# A nanobody on a charged strand surface of ribosomal protein uL24

The surface covered here is a patch of strands and adjoining loops studded with charge. Lysines and arginines crowd one side, glutamates gather on the other, and a few greasy side chains lie between them. The target is uL24, a protein of the large ribosomal subunit, here from the PVC group of bacteria. The binder is a nanobody, a single antibody domain that reaches its target mainly through three loops, CDR1, CDR2 and CDR3. Every structure and every outcome described below is computed; nothing has been measured at the bench.

Target, uL24: MAQAIKRKQEVVVISGAHKGKRGKVLSVKKNERVLIEGVNLITKYERKTQENPEGGSVERESSIHYSNVMSAEKFDAKQKK

Starting nanobody: QVQLVESGGGLVQAGGSLRLSCTASGYISSIFYMAWYRQAPGKERELVAAIFSDEDDDYADSVKGRFTISRDNTKNTVSLQMDSLKPEDTAVYYCNARFSDDDTDYSYLFWGQGTQVTVSS

Here is the predicted structure of the unmutated complex.
Amino acid sequence: MAQAIKRKQEVVVISGAHKGKRGKVLSVKKNERVLIEGVNLITKYERKTQENPEGGSVERESSIHYSNVMSAEKFDAKQKK
Amino acid sequence: QVQLVESGGGLVQAGGSLRLSCTASGYISSIFYMAWYRQAPGKERELVAAIFSDEDDDYADSVKGRFTISRDNTKNTVSLQMDSLKPEDTAVYYCNARFSDDDTDYSYLFWGQGTQVTVSS
Repeated sequence: MAQAIKRKQEVVVISGAHKGKRGKVLSVKKNERVLIEGVNLITKYERKTQENPEGGSVERESSIHYSNVMSAEKFDAKQKK
Repeated sequence: QVQLVESGGGLVQAGGSLRLSCTASGYISSIFYMAWYRQAPGKERELVAAIFSDEDDDYADSVKGRFTISRDNTKNTVSLQMDSLKPEDTAVYYCNARFSDDDTDYSYLFWGQGTQVTVSS
């Protein structure tokens, strides 16, 4: 329900395609979504083959709904042997 | 398009200092996050330090007290002052910037080409 997810708070993705990833919250978006550093990335490679990784690439981070994340503190507390 | 240009890398003795700089150019009116990452051979890329547009910052535990990140929002420049360098800091350092519009549910990421930092013992 209500959750105090804040910028710089470390979270763990607990469901979906990114389950198990952790990262810090970069931004709290509308509609109960958050941008998490390094999570839900799409990479566009514009140049040659991967053998020639020259130049820049363009990546997007899409937000994840609050229901799919848990604070790392709470998650780690649950991960007792 | 958006380009990030890094400078300041090089070879230094352990205990020495380097200052990395990165300037974002092109059309970039909404950079909310700038950061330095590093990648040593055989290791995954890791965050070193980050700074938000309001100058709130964050550091990897391994560099706290030794590295200082700062940014100049008028020039879209981020700097990393690296003091008390250790051989384990040897890596390619990458500048990263993230921007988004307020009404989108995603951000764009841009990376520099990297600058080598080598710390000899």

Residues are numbered sequentially along each chain, not by an antibody scheme.

In the starting model, the binder's CDR2 faces the target's basic side. Binder D54 and D56 form salt bridges with target R7, D56 also pairs with K8, and D58 pairs with K24. Binder F32, Y33 and F52 cover target L26. CDR3 runs along the target's other side, where binder R98 pairs with E61, Y108 lies over V58 and R60, and L109 sits among L41, E59, R60 and E61. Several CDR3 contacts are made by the backbone and not by side chains. This starting design is the first current lead, and each mutant is compared with the lead of its moment.

## S107→D

The replacement of S107 in CDR3 by aspartate is predicted to impair binding, so the current lead stays as it is. In the lead, the backbone of binder S107 hydrogen-bonds with the backbone of target E61. In the mutant, the model does not place D107 reliably, so its new contacts cannot be read. A likely reason for the loss is charge: aspartate brings a negative group close to E61, which is also negative.

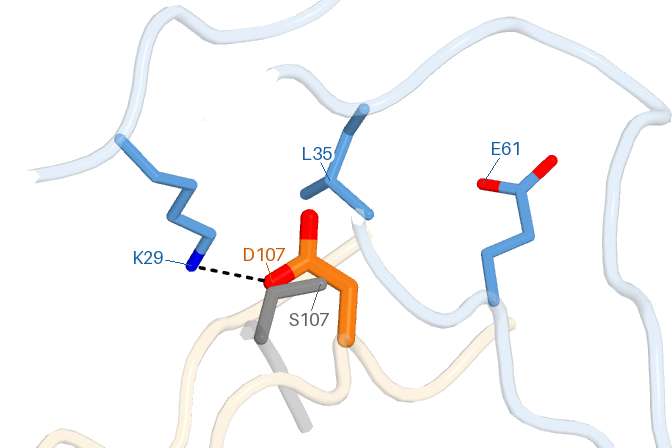
Close-up of S107→D near target K29, L35 and E61, with the old side chain in gray, the new one in orange and the target's residues in blue. Only one of the repeated predictions is pictured each time, with dashes for its possible hydrogen bonds; only those that persist from model to model count as bonds in the text.

## F99→Q

Exchanging F99 in CDR3 for glutamine is predicted to be beneficial, and this mutant becomes the current lead. Neither the phenylalanine nor the glutamine holds a steady contact with the target, and no other contact changes to account for the gain. The contacts leave this result unexplained. What can be said is that a large greasy side chain is not needed here, and that a polar one is preferred in the prediction.

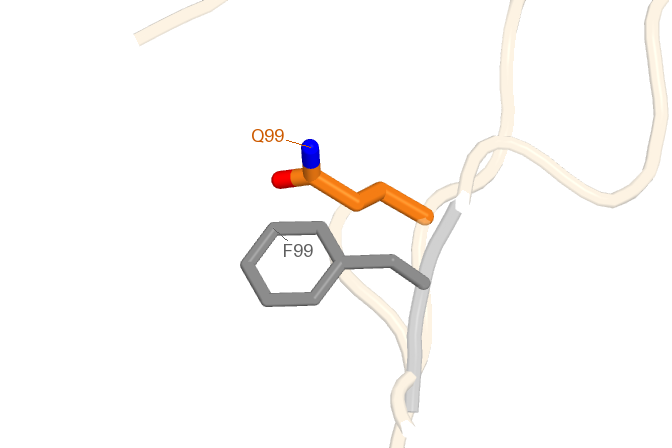
Close-up of F99→Q, where no target residue is close enough to be drawn.

## S107→I with L109→K

This mutant carries two CDR3 replacements, S107→I and L109→K, and its predicted affinity decreases by a large margin. The lead is kept. Binder L109 had rested against target L41, E59, R60 and E61, while its backbone bonded with that of E59; S107 had its backbone bond with E61. Neither new side chain is placed with confidence. Lysine is probably a poor substitute for leucine beside greasy L41, but the bulkier isoleucine arrives at the same time, and the damage cannot be divided between them.

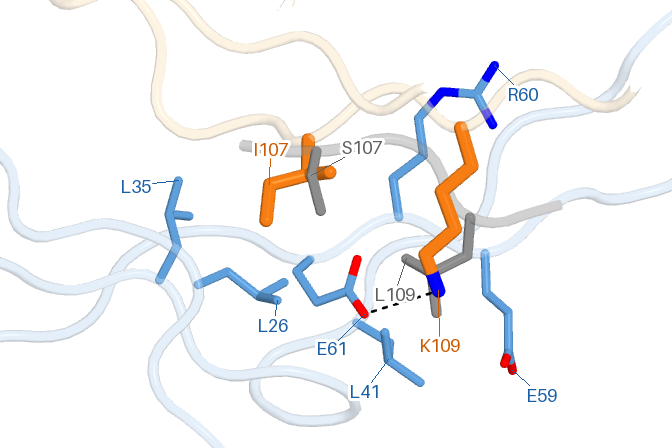
Close-up of S107→I and L109→K near target L26, L35, L41, E59, R60 and E61.

## L109→A

Here leucine 109 alone is cut back to alanine, and the replacement is predicted to be deleterious; the lead does not change. The backbone hydrogen bond between binder residue 109 and target E59 survives. What disappears is the side chain's contact with L41, E59, R60 and E61. Binder R98 gains a salt bridge with target E37, yet this does not make up the difference. The plausible reading is that alanine is too small to fill the space that leucine occupies.

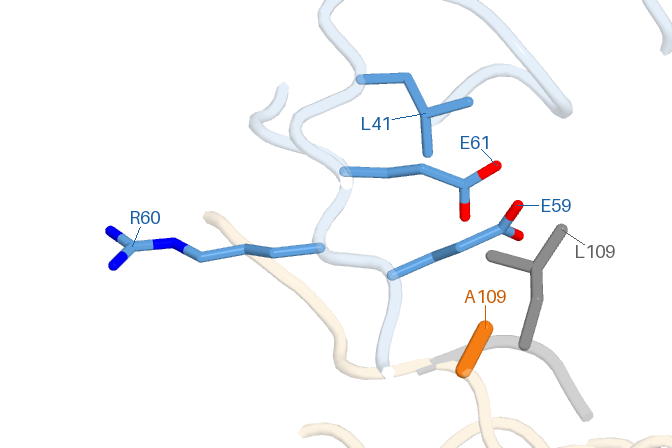
Close-up of L109→A near target L41, E59, R60 and E61.

## Y108→R

With tyrosine 108 of CDR3 replaced by arginine, predicted affinity increases, and the mutant is carried forward as the current lead. Y108 had lain against target V58 and R60. R108 keeps V58, reaches E46 and forms a salt bridge with it, although its positive charge now sits near that of R60. Elsewhere, binder Y27 comes to rest on E51, R98 pairs with E37, and the S107 side chain hydrogen-bonds to E61. The gain probably owes something to the pairing of opposite charges at E46, which appears to outweigh the uncomfortable closeness to R60.

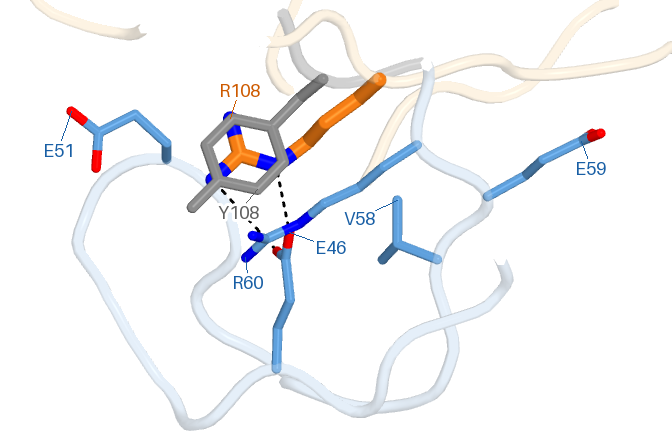
Close-up of Y108→R near target E46, E51, V58, E59 and R60.

## F32→M

The replacement of F32 in CDR1 by methionine is predicted to be neutral, so the lead is retained. F32 covers target L26, whereas M32 lies against the neighboring S27. Around it, binder R98 touches E61 but loses its salt bridge with E37, and binder Y37 no longer rests on E37. Both side chains at position 32 are greasy and of fair size, which may be why one can stand in for the other at little predicted cost.

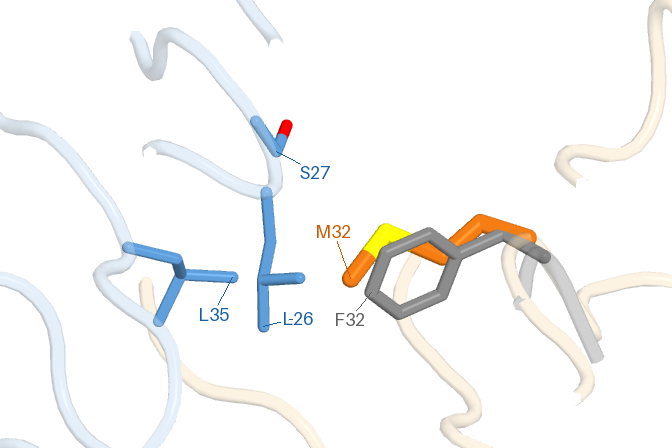
Close-up of F32→M near target L26, S27 and L35.

## R108→S

Position 108 now changes from arginine to serine, and predicted affinity decreases; the lead keeps its arginine. The salt bridge with target E46 is gone, and S108 makes only marginal contact with V58, E59 and R60. Two other contacts of the lead vanish too: binder Y27 against E51, and the salt bridge between R98 and E37. Serine is short and uncharged, so it presumably cannot reach or pair with the glutamates as arginine does.

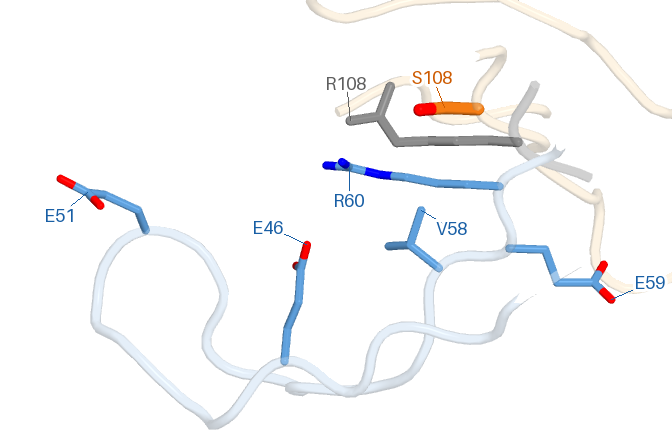
Close-up of R108→S near target E46, E51, V58, E59 and R60.

## D57→T

In CDR2, swapping D57 for threonine leaves predicted affinity about where it was, and the lead stands. The contact at this position is a hydrogen bond from the binder's backbone to target K8, and it is present before and after. Two salt bridges drop out elsewhere, R98 with E37 and D105 with R33, without a visible penalty. Since the backbone does the work at position 57, the identity of the side chain may matter little.

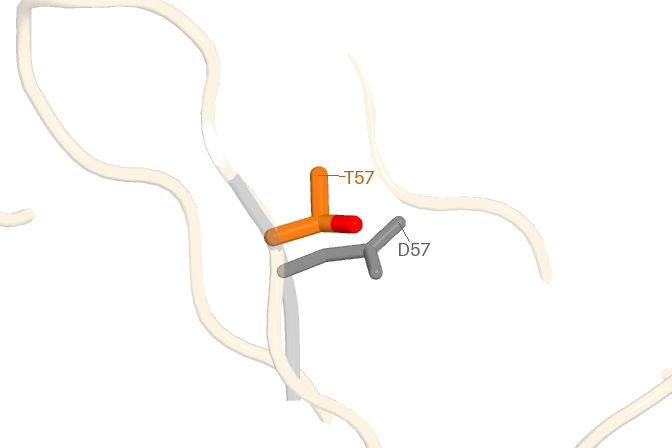
Close-up of D57→T, where no target residue is close enough to be drawn.

## D101→K with S107→A

Two CDR3 replacements come together here, D101→K and S107→A, and the mutant is predicted to improve binding. It becomes the current lead. D101 had placed a negative charge near target E51; K101 lies against E51 and forms a salt bridge with it, while the backbone bond to K29 remains. A107 keeps the backbone bond with E61 but gives up the serine side chain's hydrogen bond to that residue. Binder Q1 now touches N52 and Y27 touches Q50, while the salt bridge between D105 and R33 is lost. Turning a repulsion into an attraction at E51 is the likeliest source of the gain, but the two replacements are not tested apart.

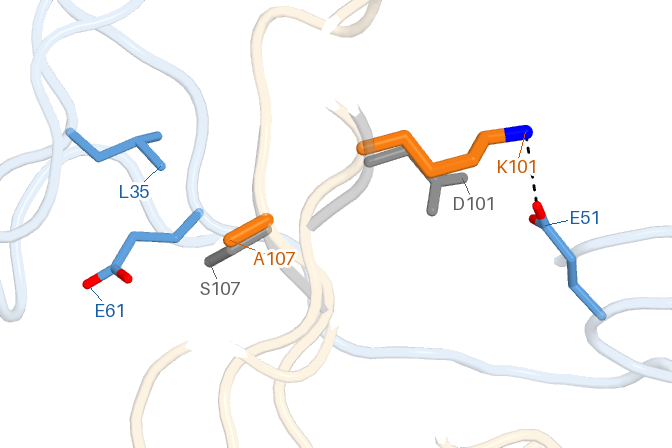
Close-up of D101→K and S107→A near target L35, E51 and E61.

## D102→Y with F110→W

This mutant exchanges D102 for tyrosine and F110 for tryptophan, both in CDR3, and the pair is predicted to be neutral. The lead is unchanged. D102 has only slight contact with target K29 and K30; Y102 lies against both and adds a backbone hydrogen bond with K30. W110 stays on V58, as F110 did, and binder F32 now reaches L35. These extra contacts bring no predicted gain, and the model does not show why.

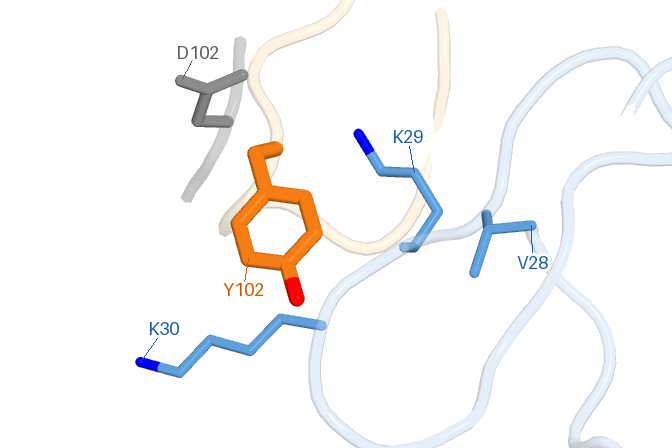
Close-up of D102→Y near target V28, K29 and K30.

## S29→G with R108→Y

Serine 29 of CDR1 becomes glycine while arginine 108 becomes tyrosine, and together they are predicted to impair binding, so neither is kept. Residue 29 has no steady target contact in either form. In the current lead, R108 forms salt bridges with both E46 and E51. Y108 replaces them with a hydrogen bond to E46 and contact with E46, V58 and R60. Three other contacts are lost: Q1 with N52, R98 with E37, and F110 with V58. Losing the positive charge is a reasonable explanation, though a share for the glycine cannot be excluded.

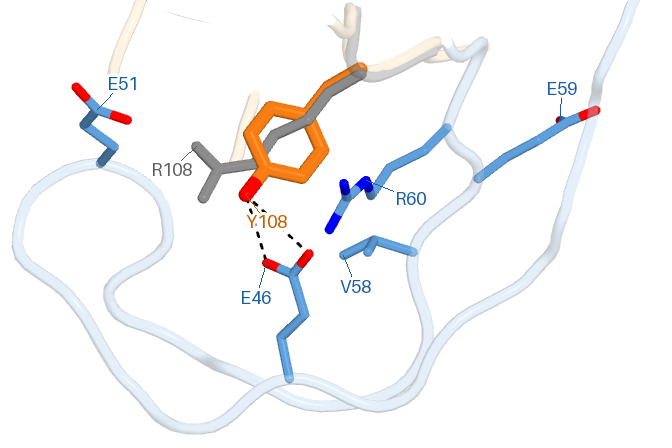
Close-up of R108→Y near target E46, E51, V58, E59 and R60.

## R98→Y

Replacing R98 of CDR3 with tyrosine is predicted to be deleterious, and the lead retains its arginine. R98 rests on target L26 and forms salt bridges with E37 and E61. Y98 still covers L26, touches E61 and hydrogen-bonds to it, and its side chain also bonds to the backbone of G38. Binder A107 gains contact with L35. Even so, the mutant falls behind, perhaps because a neutral side chain cannot replace the charge pairing with two glutamates.

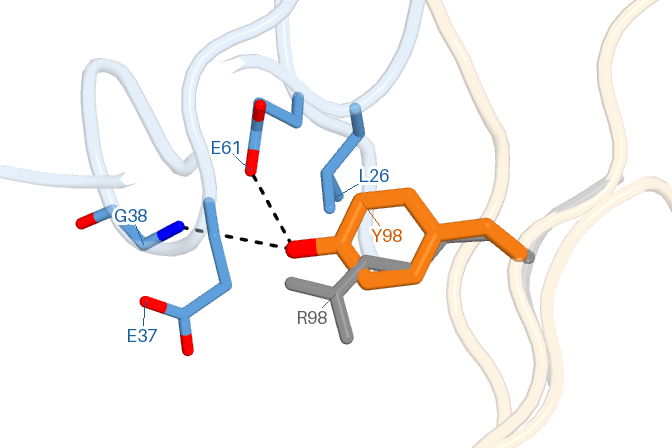
Close-up of R98→Y near target L26, E37, G38 and E61.

## R108→H

With histidine in place of arginine 108, predicted affinity decreases, and the lead goes on unaltered. H108 lies against target V58 and R60 and hydrogen-bonds to R60, but both salt bridges, with E46 and E51, are missing. The D105 pairing with R33 returns, while L109 loses R60 and F110 loses V58. Histidine is shorter than arginine and mostly uncharged at neutral pH, which fits the loss of the glutamate pairings.

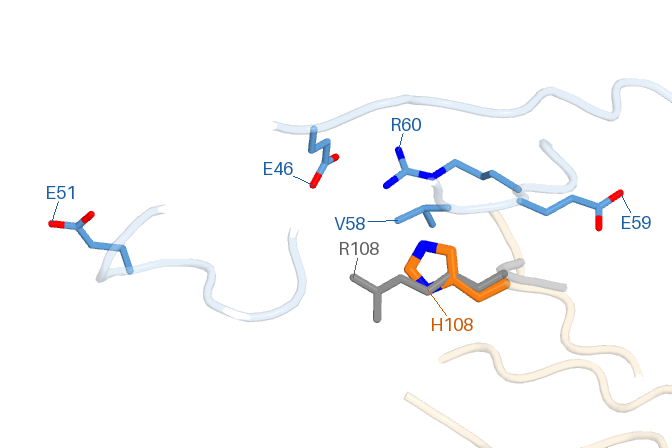
Close-up of R108→H near target E46, E51, V58, E59 and R60.

## R98→N

Asparagine at position 98 is predicted to impair binding severely, and the lead is kept. The arginine's contact with target L26 and its salt bridges with E37 and E61 have no visible successor, because N98 is not placed with confidence. Asparagine is both shorter and neutral, so it probably offers neither the reach nor the charge of arginine.

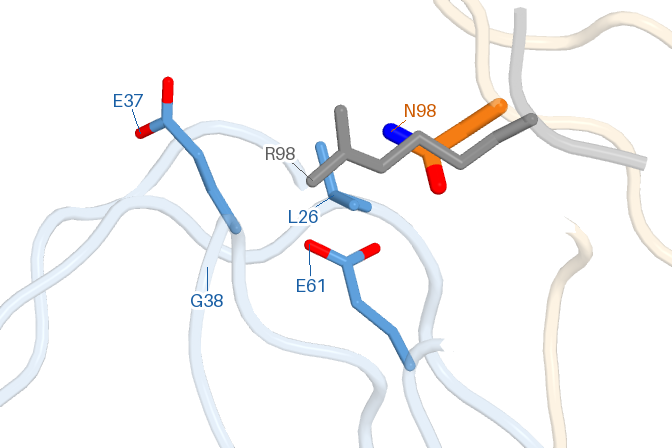
Close-up of R98→N near target L26, E37, G38 and E61.

## D58→E

Lengthening D58 of CDR2 to glutamate makes almost no difference to predicted affinity, and the lead remains. D58 lies against target K8 and K24 and forms a salt bridge with K24. E58 preserves the salt bridge but loses the closer contact with both lysines. The shared negative charge is the likely reason that the two are interchangeable in the prediction.

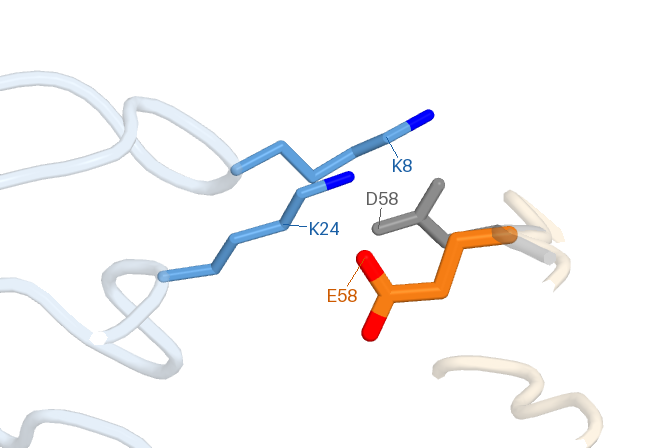
Close-up of D58→E near target K8 and K24.

## F52→W with R98→Y

F52 of CDR2 becomes tryptophan and R98 becomes tyrosine, and the combination is predicted to be deleterious; the lead is not replaced. W52 keeps the phenylalanine's contacts with target R7, K8 and L26, adds K24, and bonds through its side chain to the backbone of L26. Y98 touches L26 and E61 and hydrogen-bonds to E61, but the salt bridges with E37 and E61 are lost. A107 gains L35, D58 loses its contact with K24, and L109 loses L41 and R60. Because R98→Y is also unfavorable alone, the missing charge probably contributes here; the effect of tryptophan by itself remains unknown.

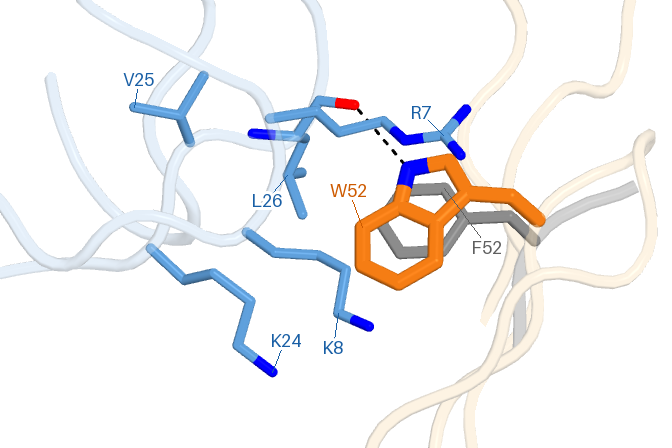
Close-up of F52→W near target R7, K8, K24, V25 and L26.

## D57→P

Proline at position 57 of CDR2 is predicted to be neutral, and the current lead is not displaced. The backbone hydrogen bond to target K8 is again present in both forms. As with threonine at this site, the likely explanation is that the contact does not depend on the side chain.

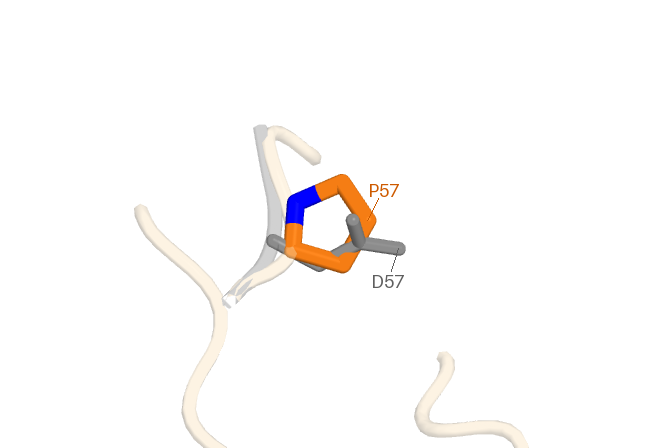
Close-up of D57→P, where no target residue is close enough to be drawn.

## The final design

The best design overall is the lead that emerges from D101→K with S107→A. It differs from the starting nanobody by four replacements, all in CDR3: F99→Q, D101→K, S107→A and Y108→R. Its predicted affinity is far higher than that of the start, though its modelled interface deserves only moderate confidence.

Final nanobody: QVQLVESGGGLVQAGGSLRLSCTASGYISSIFYMAWYRQAPGKERELVAAIFSDEDDDYADSVKGRFTISRDNTKNTVSLQMDSLKPEDTAVYYCNARQSKDDTDYARLFWGQGTQVTVSS

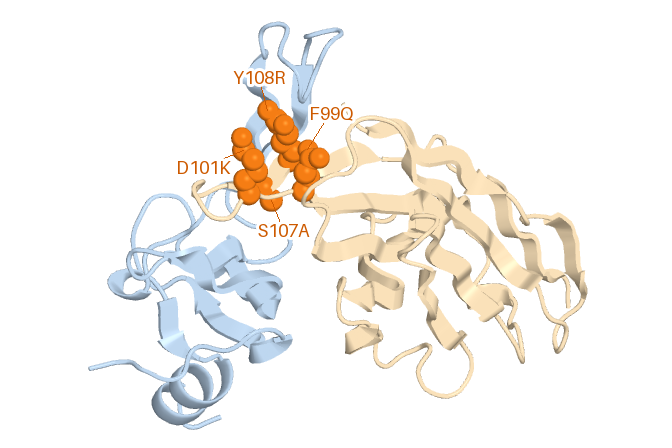
The whole final complex, with the target in pale blue, the binder in pale orange, and the side chains that differ from the start shown as orange spheres.

## What this target wants from a binder

The predictions favor a binder that answers charge with opposite charge on both sides of the patch. Toward target E37, E46, E51 and E61, CDR3 should present positive side chains. Arginine at binder position 98 is the clearest case: tyrosine costs affinity in the model, and asparagine costs far more. At 108, arginine is favored over tyrosine, serine and histidine, despite its closeness to target R60. Lysine at 101 suits E51, although its benefit is seen only together with S107→A.

Toward target R7, K8 and K24, CDR2 should stay acidic. At 58, aspartate and glutamate serve equally well in the prediction. D54 and D56 form salt bridges here too, but no replacement tests them. Position 57 is tolerant, since its contact comes from the backbone.

Between the charges, greasy contact matters. Position 109 favors leucine: alanine is too small, and lysine fares very badly, though only in company with isoleucine at 107. Position 32 accepts phenylalanine or methionine over L26 and S27. Position 107 favors a small, uncharged residue that leaves the backbone bond with E61 intact; alanine is accepted alongside D101→K, whereas aspartate is unfavorable.

What to avoid, then, is negative charge facing the glutamates, and short or neutral side chains where arginine bridges to them. It is also unwise to count contacts as if each were worth the same: Y102 adds several without a predicted gain, and F99→Q helps without any.